# Substitutions in a nanobody against a Tox-URI2 domain-containing protein

The starting design was a 122-residue nanobody modelled against a Tox-URI2 domain-containing protein from Bacillales, possibly a single domain of it. Numbering is sequential along each chain and follows no antibody scheme.

Target: MNHGYEIYTKSGGKKNVVKVGISAGRLNKNGSSRRANKQVRKWNKQAGYEKYKSRVVQKKLKGRSKALRWEQGHVNRVYLKKAKLNKHRRPTPQKWRWY

Starting nanobody: QVQLQESGGGLVQAGGSLRLSCAASGNLDDFAVAGWYRQAPGKERELVAGIITGGSTGYADSVKGRFTISRDNAKNTVYLQMNSLKPEDTAVYYCAVSWTLTSVRPSDMDYWGQGTQVTVSS

This is the structural model for those sequences.
């Protein structure tokens, strides 16, 4: 059972998604992602302040194929909404095509 | 778990109009793709019209200029306005949504409605 998450920044009230990820790990009791929180703590330590936040976007992604499909689709979605994805490596955003 | 309920189908004379509605039990803002599909007897289910997050729309060539898809997120409803109906538009019409922005292929849609019959008489 997998979950999908975002890591983002907010500056002047404007949200920017910097990374999309998936994890097979358990959620914390408050519904947050252990994997995302670990990455956020690391990046905030490097930044010297609370720059990054995370949220779980999708729960109960059964199996790796479904999780990977969600990850690609969500990357495409936030890219369409002009997210910079400036800490994201894979998968690469795809332009939407109707055919 | 999401449920979709189509309404607005029926019998109509050629040249007439119908408006289909698809009410979602979940929050439509969570879905990246919504679409209307149709299936005539003996044929494969085909995309009629789709709408994605951000508002971009796409239409089958056979319905361009006659059909309009729209969504109202406040009402959790997707609409298909069908004008200048032809006998060839006779089919069961299905509403579908996907939470991922990957494709409009029927196999990539996550939830389907039960369908509503549209019959266009000459």
């Amino acid at each position: 059972m997998n979950h999908g998450y975002e890591i983002y920044t907010k500056s002047g009230g404007k949200k920017n998604v910097v990374k999309v990820g998936i994890s097979a790990g358990r959620l914390n009791k408050n519904g947050s992602s252990r994997r995302a929180n670990k990455q956020v703590r690391k990046w905030n330590k490097q930044a010297g302040y609370e720059k990054y936040k995370s949220r779980v976007v999708q729960k109960k992604l059964k199996g790796r194929s479904k999780a990977l499909r969600w990850e690609q689709g969500h990357v495409n979605r936030v890219y369409l909404k002009k997210a910079k994805l400036n800490k994201h490596r894979r998968p690469t955003p795809q332009k939407w095509r109707w055919y | 778990q999401v449920q979709l309920q189509e309404s607005g189908g029926g019998l109509v004379q050629a040249g007439g109009s119908l408006r289909l509605s698809c009410a979602a039990s979940g929050n439509l803002d969570d879905f990246a793709v919504a679409g209307w599909y149709r299936q005539a007897p003996g044929k494969e289910r085909e995309l009629v019209a789709g709408i994605i997050t951000g508002g971009s729309t796409g239409y089958a060539d056979s319905v361009k200029g006659r059909f309009t898809i729209s969504r109202d997120n406040a009402k959790n409803t997707v609409y298909l306005q069908m004008n200048s109906l032809k006998p060839e538009d006779t089919a069961v019409y299905y509403c579908a949504v996907s939470w991922t922005l990957t494709s409009v292929r029927p196999s990539d849609m996550d939830y389907w409605g039960q369908g509503t019959q549209v019959t266009v008489s000459s």

The nanobody sat across a target helix and the C-terminal loop. Along the helix, its D30 and T53 met target R77, its W99 lay against target W70, and its T100 and D110 made polar contacts with target R69. Binder V33, I52, T57 and V104 gathered around the loop's W96 and W98, while binder L101 bridged helix and loop.

Nothing here was measured: the structures are predictions, and every outcome was inferred from them. Each mutant was made from and compared with the reference, the best design up to that point.

## T53L

Computed binding went down with T53L. The threonine had rested against target R77, but the mutant could not be placed reliably, leaving the cause unclear.

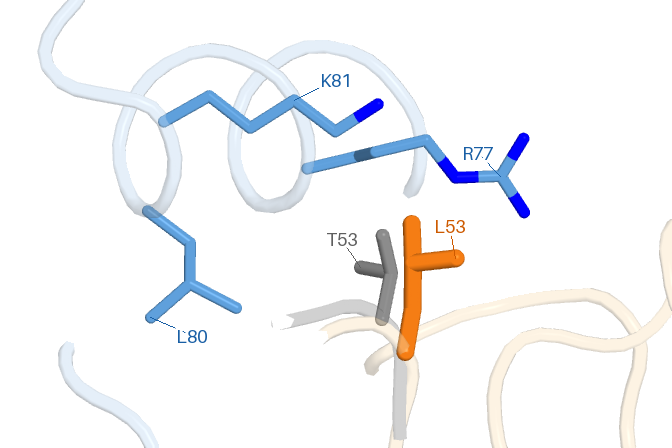
T53L, with the old side chain in gray, the new one in orange and target R77, L80 and K81 in blue. Throughout, dashed lines are the polar contacts of just the one model drawn; the discussion ignores those that don't recur across predictions.

## S103L

S103L came out behind in the prediction. The serine in CDR3 had only grazed target W96. No dependable pose emerged, though a bulkier residue may have disturbed that binder loop.

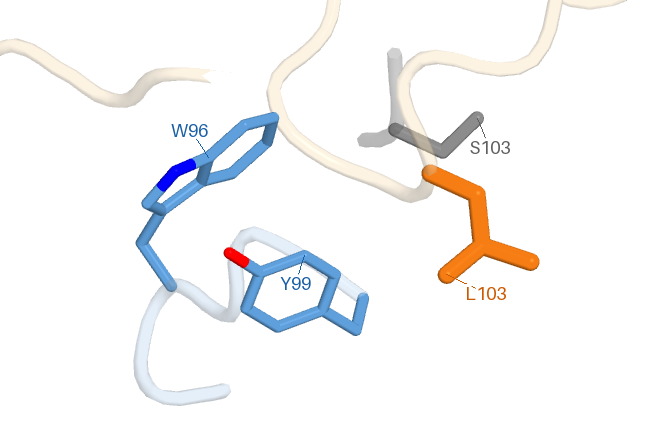
S103L laid onto the reference pose, near target W96 and Y99.

## I51P/S56T/D110Q

I51P/S56T/D110Q was expected to be a weaker binder, and its placement was uncertain. Binder I51 and S56 had skimmed target W98, while D110 had formed a salt bridge with target R69. Either the lost charge or proline's backbone constraint could have contributed.

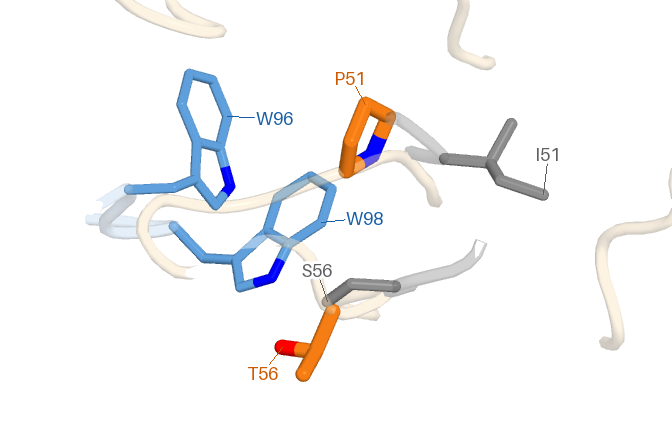
I51P and S56T overlaid on the reference pose, with target W96 and W98.

## I52M

The I52M mutant was inferior by the score. Isoleucine had leaned on target W96 and W98. Flexible methionine perhaps fitted those rings less well than a branched side chain, but no trustworthy pose showed this.

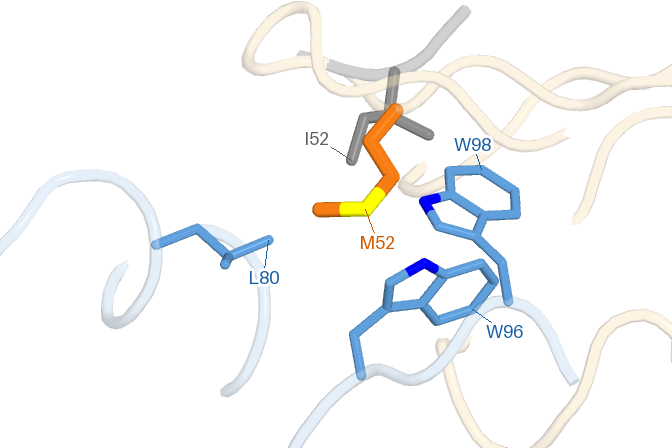
I52M beside target L80, W96 and W98.

## I51R/S56A/S103R

With I51R/S56A/S103R, computed binding fell and the pose became uncertain. Binder I51 and S56 had lightly touched target W98, and S103 target W96. Added positive charge may have suited this arginine-bearing site poorly, though no substitution was isolated.

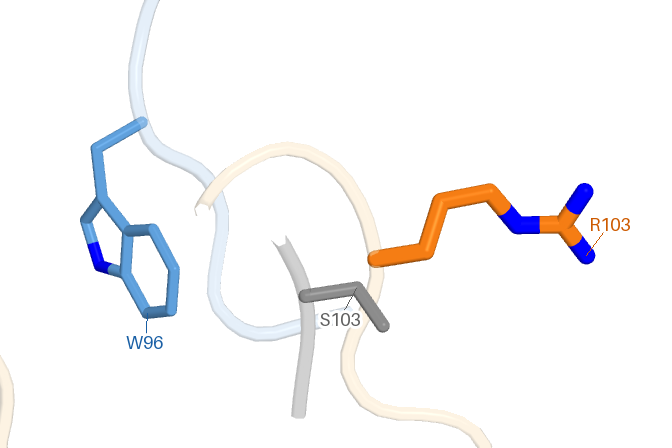
S103R next to target W96.

## T53Q/T100I

The prediction put T53Q/T100I behind the reference. Binder T53 had contacted target R77, and T100 had hydrogen-bonded to target R69. Without a reliable model of the mutant, the contacts could not assign the loss.

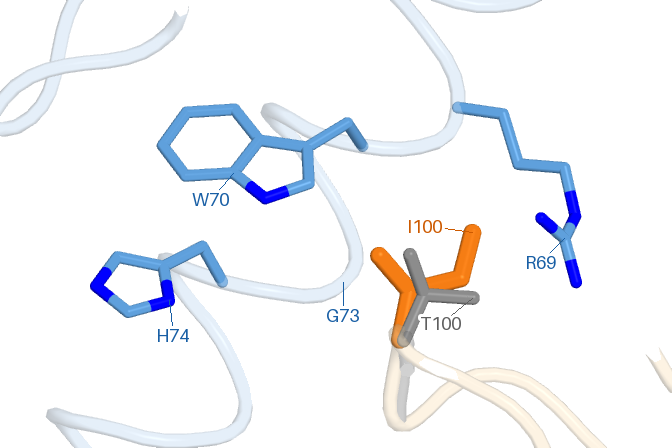
T100I laid onto the reference pose, among target R69, W70, G73 and H74.

## T102L

Computed binding went up with T102L, which became the reference. Threonine had only brushed target R69, G73 and W96, whereas leucine settled against target R69, Q72 and G73. Glycine leaves a hollow on a helix surface, and leucine plausibly filled it.

Binder W99 and L101 also gained backbone hydrogen bonds to target R77 and G73, respectively, and binder T100 reached G73. The salt bridge from binder D110 to target R69 was lost.

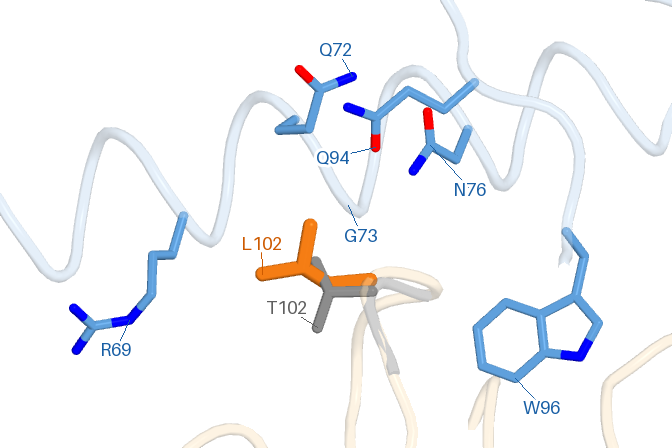
T102L with target R69, Q72, G73 and W96.

## I51F/T100L

I51F/T100L came out ahead in the prediction and was carried forward. Binder position 51 stayed at the fringe of target W98, while position 100 went from touching target W70 and G73 to R69 and W70. Leucine may have offered the tryptophan a better nonpolar partner, although neither substitution was tested alone.

Binder V33 gained contact with target W96. Binder D29 and A32 let go of target R77, and L101 lost its hydrogen bond with target G73.

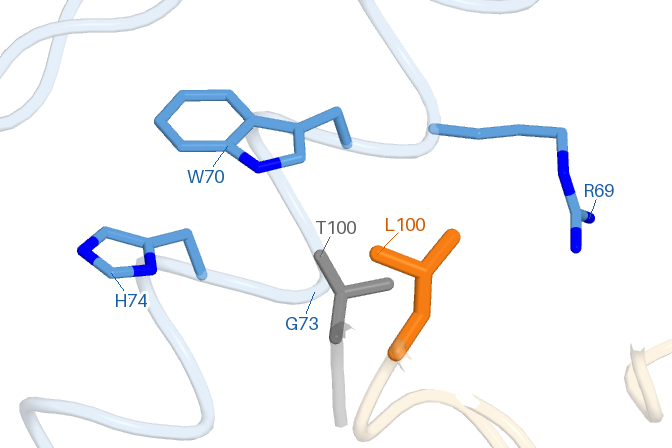
T100L facing target R69, W70, G73 and H74.

## L102S

L102S was expected to be a much weaker binder. Leucine had covered target Q72 and G73, and the mutant had no convincing pose. Small, polar serine probably left that patch bare.

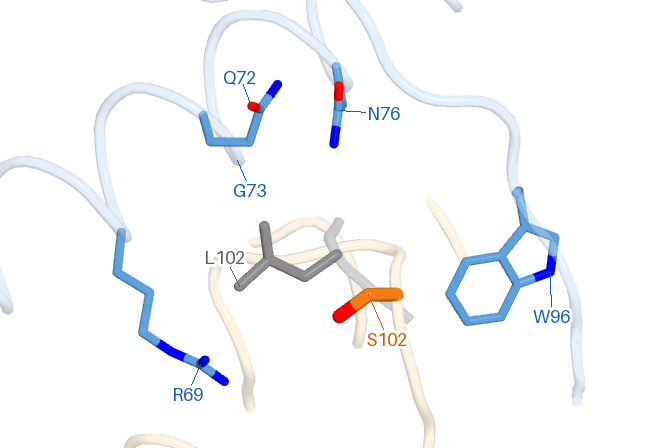
L102S near target R69, Q72 and G73.

## S56M

S56M left computed binding about the same and was not kept. Methionine lay against target W98 where serine had hydrogen-bonded to it, and binder T57 lost its backbone bond to that residue. The new packing may have offset the lost polar contacts.

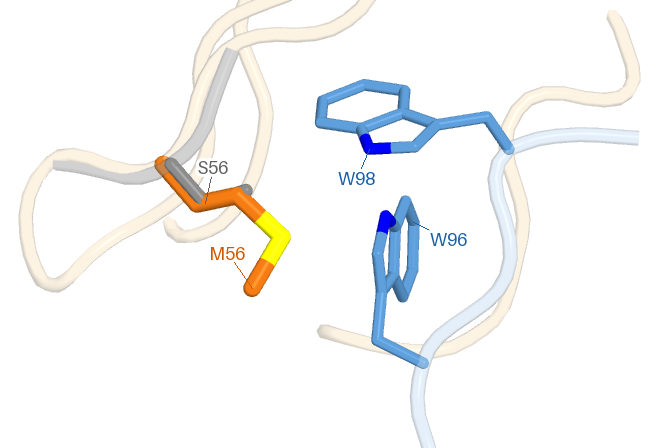
S56M alongside target W96 and W98.

## I52L/T53I

I52L/T53I was far inferior by the score. Binder position 52 kept its contacts with target L80, W96 and W98, while position 53 shifted from target R77 to K81. Binder L102 gained target R69, and S56 lost its hydrogen bond to target W98. These modest changes did not explain so large a drop.

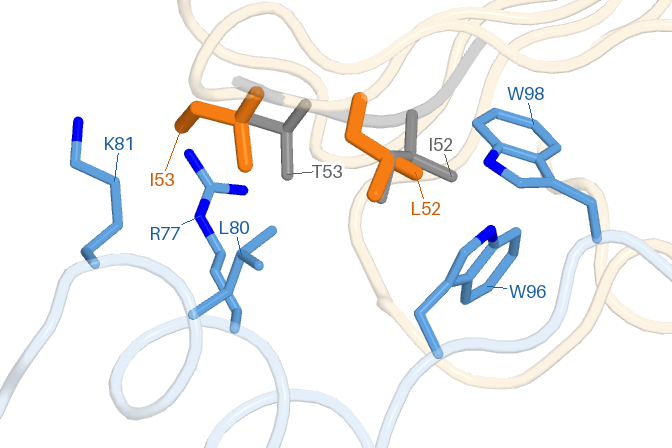
I52L and T53I with target R77, L80, K81, W96 and W98.

## G50I/T57I

Computed binding dropped sharply for G50I/T57I, and no reliable pose remained. Binder G50 had just reached target W98, to which T57 made a backbone hydrogen bond. Replacing glycine may have crowded the tryptophan, but T57I could also have contributed.

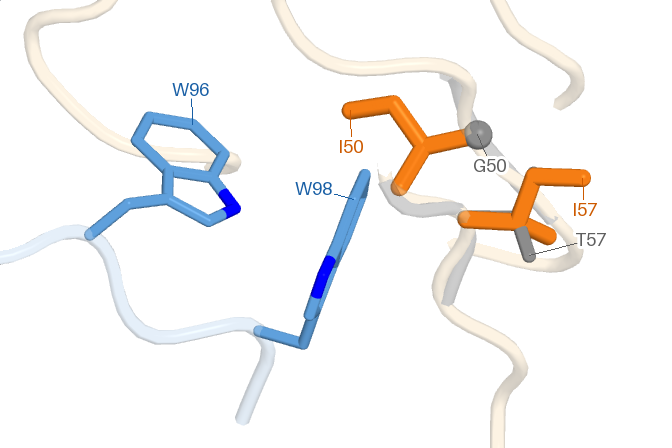
G50I and T57I overlaid on the reference pose, near target W96 and W98.

## F51I/I52L/W99P

F51I/I52L/W99P was superior by the score and became the reference, restoring the original I51. All three positions kept their target partners: 51 skimmed W98, 52 met L80, W96 and W98, and 99 made a backbone hydrogen bond to R77.

Elsewhere, binder D29 and A32 regained target R77, and L100 reached target G73. Binder S56 lost its hydrogen bond to target W98, and D108 its salt bridge with target R69. Proline may have stiffened CDR3 in a useful shape, but the gain belonged to the combination.

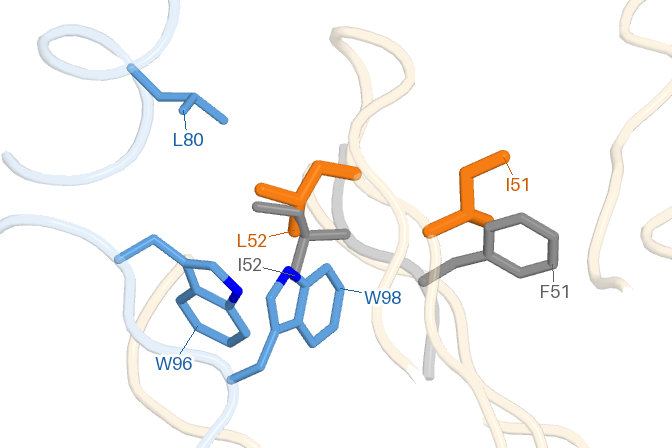
I52L and F51I beside target L80, W96 and W98.

## T53A

T53A finished roughly level in the prediction, so the reference stood. Threonine had touched target K81, whereas alanine found no lasting partner, and binder V33 picked up target W98. The K81 contact appeared dispensable.

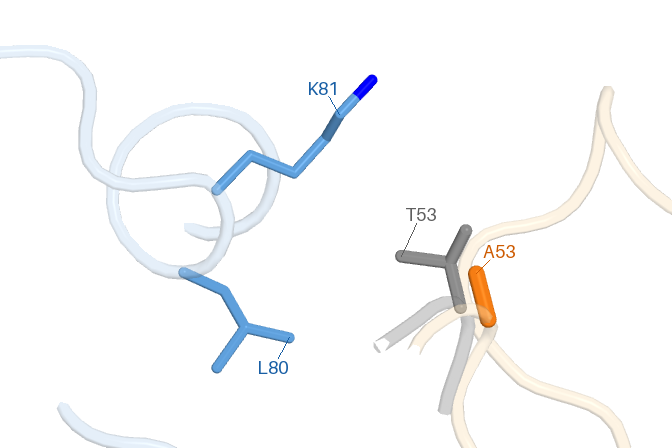
T53A near target L80 and K81.

## D30N/L102G/S103G

D30N/L102G/S103G fell far behind in the prediction and could not be placed with confidence. Binder D30 had made a backbone hydrogen bond to target R77, L102 had covered target R69, Q72 and G73, and S103 had grazed target W96. Losing the leucine was a likely contributor, given L102S, and adjacent glycines may also have loosened CDR3.

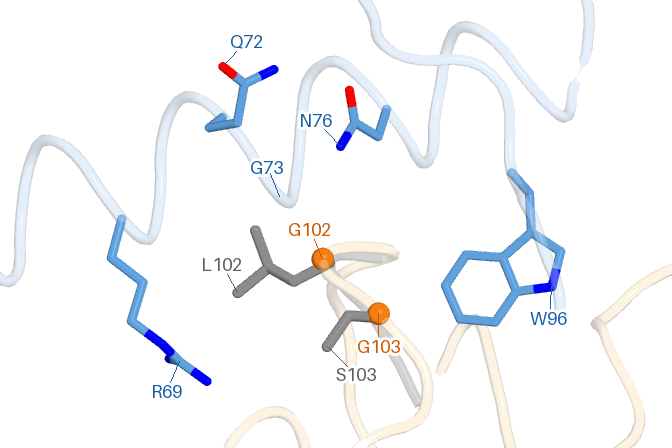
L102G and S103G laid onto the reference pose, with target R69, Q72, G73 and W96.

## G58M/L102Y/D108E

A much weaker binder was expected from G58M/L102Y/D108E, whose pose was unresolved. Binder G58 had bordered target W98, L102 had lain on the helix, and D108 had made a backbone hydrogen bond to target R69. Every replacement was larger, so crowding was plausible, though its location was unknown.

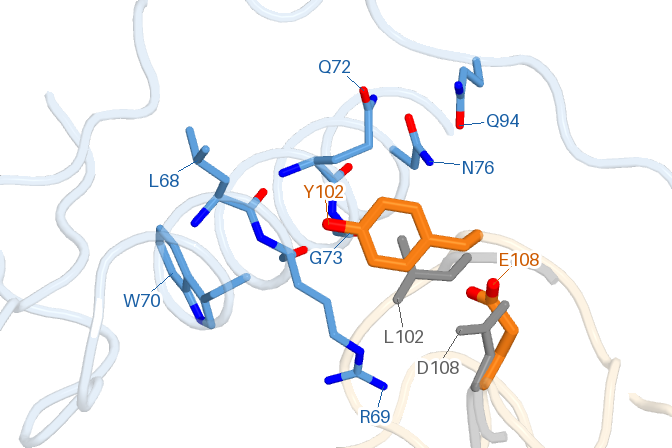
L102Y and D108E overlaid on the reference pose, near target R69, W70, Q72 and G73.

## T53I

Computed binding was essentially unchanged by T53I, which was not adopted. Isoleucine touched target K81 as threonine had. This mutant carried the same L52/I53 pair that had fared badly earlier, suggesting that the penalty depended on the residues at binder positions 51 or 99.

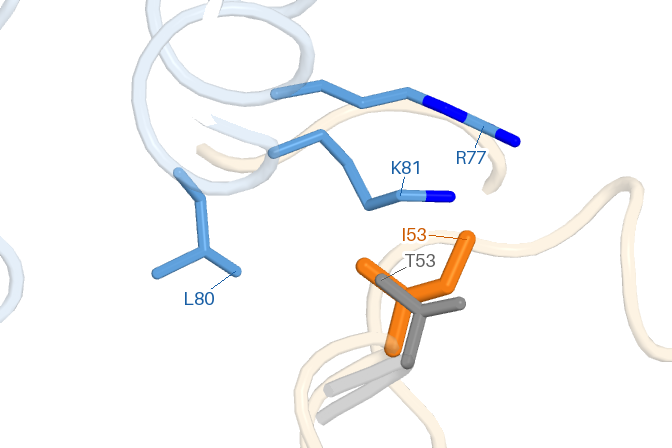
T53I beside target R77, L80 and K81.

## G50K

By the score, G50K was greatly inferior. Glycine had sat at the edge of target W98, and the mutant gave no dependable pose. Together with G50I/T57I, this suggested little room for a large side chain there.

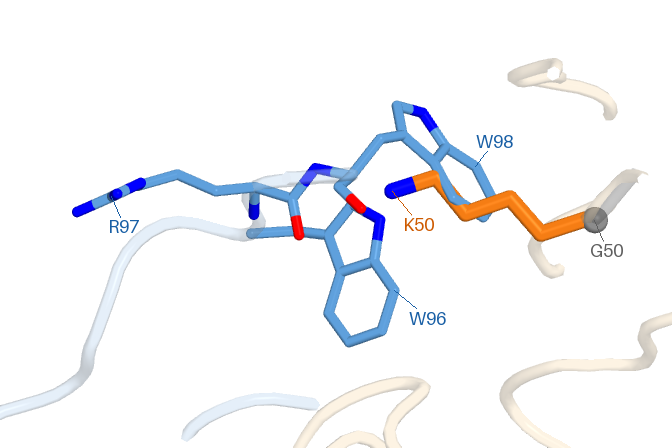
G50K laid onto the reference pose, with target W96, R97 and W98.

## F31I/Y59F/L101N

F31I/Y59F/L101N sent computed binding steeply down and left the placement uncertain. Binder F31 and Y59 had made only glancing contact with target R77 and Y99, respectively. Binder L101 had nestled among target N76, R77, L80 and W96, with backbone hydrogen bonds to G73 and N76. Putting polar asparagine there was the likeliest cause, though it was not tested alone.

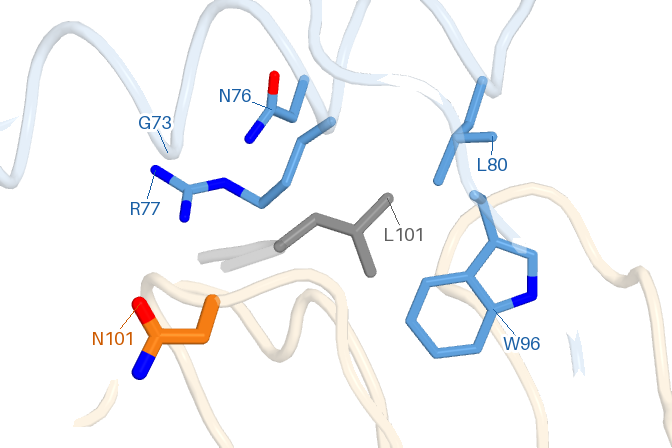
L101N among target G73, N76, R77, L80 and W96.

## The final design: I52L/W99P/T100L/T102L

The best design overall was the reference established by F51I/I52L/W99P. It had a confidently modelled interface and was expected to be a far stronger binder than the start.

Final nanobody: QVQLQESGGGLVQAGGSLRLSCAASGNLDDFAVAGWYRQAPGKERELVAGILTGGSTGYADSVKGRFTISRDNAKNTVYLQMNSLKPEDTAVYYCAVSPLLLSVRPSDMDYWGQGTQVTVSS

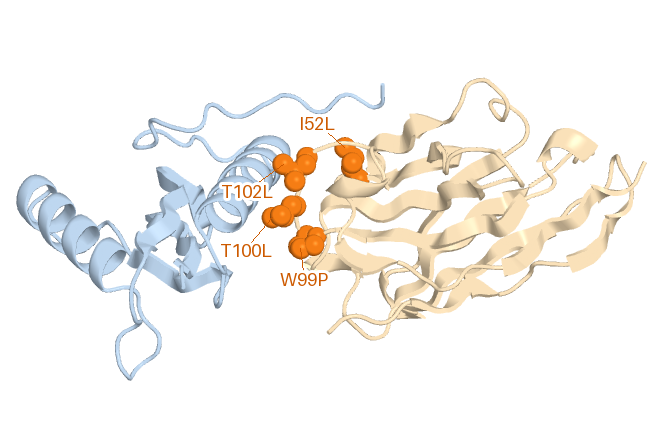
The whole final complex, with the target in pale blue, the binder in pale orange and side chains that differ from the start as orange spheres.

## What this target wants from a binder

The predictions favored a run of leucines in CDR3 against the target helix. Binder L102, over target R69, Q72 and G73, had the clearest support: threonine was inferior, serine far inferior, and combinations containing glycine or tyrosine fell far behind. Binder L101 linked the helix to target W96, and L100 covered target W70, G73 and H74, though both were varied only in combinations.

At the target's W96 and W98, the favored design offered branched nonpolar side chains: V33, V104 and leucine at 52, where isoleucine made the same contacts. It kept glycine at binder position 50. Its polar contacts came largely through the backbone, from binder D29, D30 and P99 to target R77, T57 to target W98, and D108 to target R69. Binder D110 again formed a salt bridge with R69, although salt bridges to that residue had been lost in mutants that came out ahead.

Binder position 53 tolerated alanine or isoleucine in the final background, and 56 had earlier tolerated methionine, all without predicted gain. The predictions disfavored bulky residues at binder positions 50 and 103, methionine at 52, and exchanging L102, and probably L101, for a small polar residue.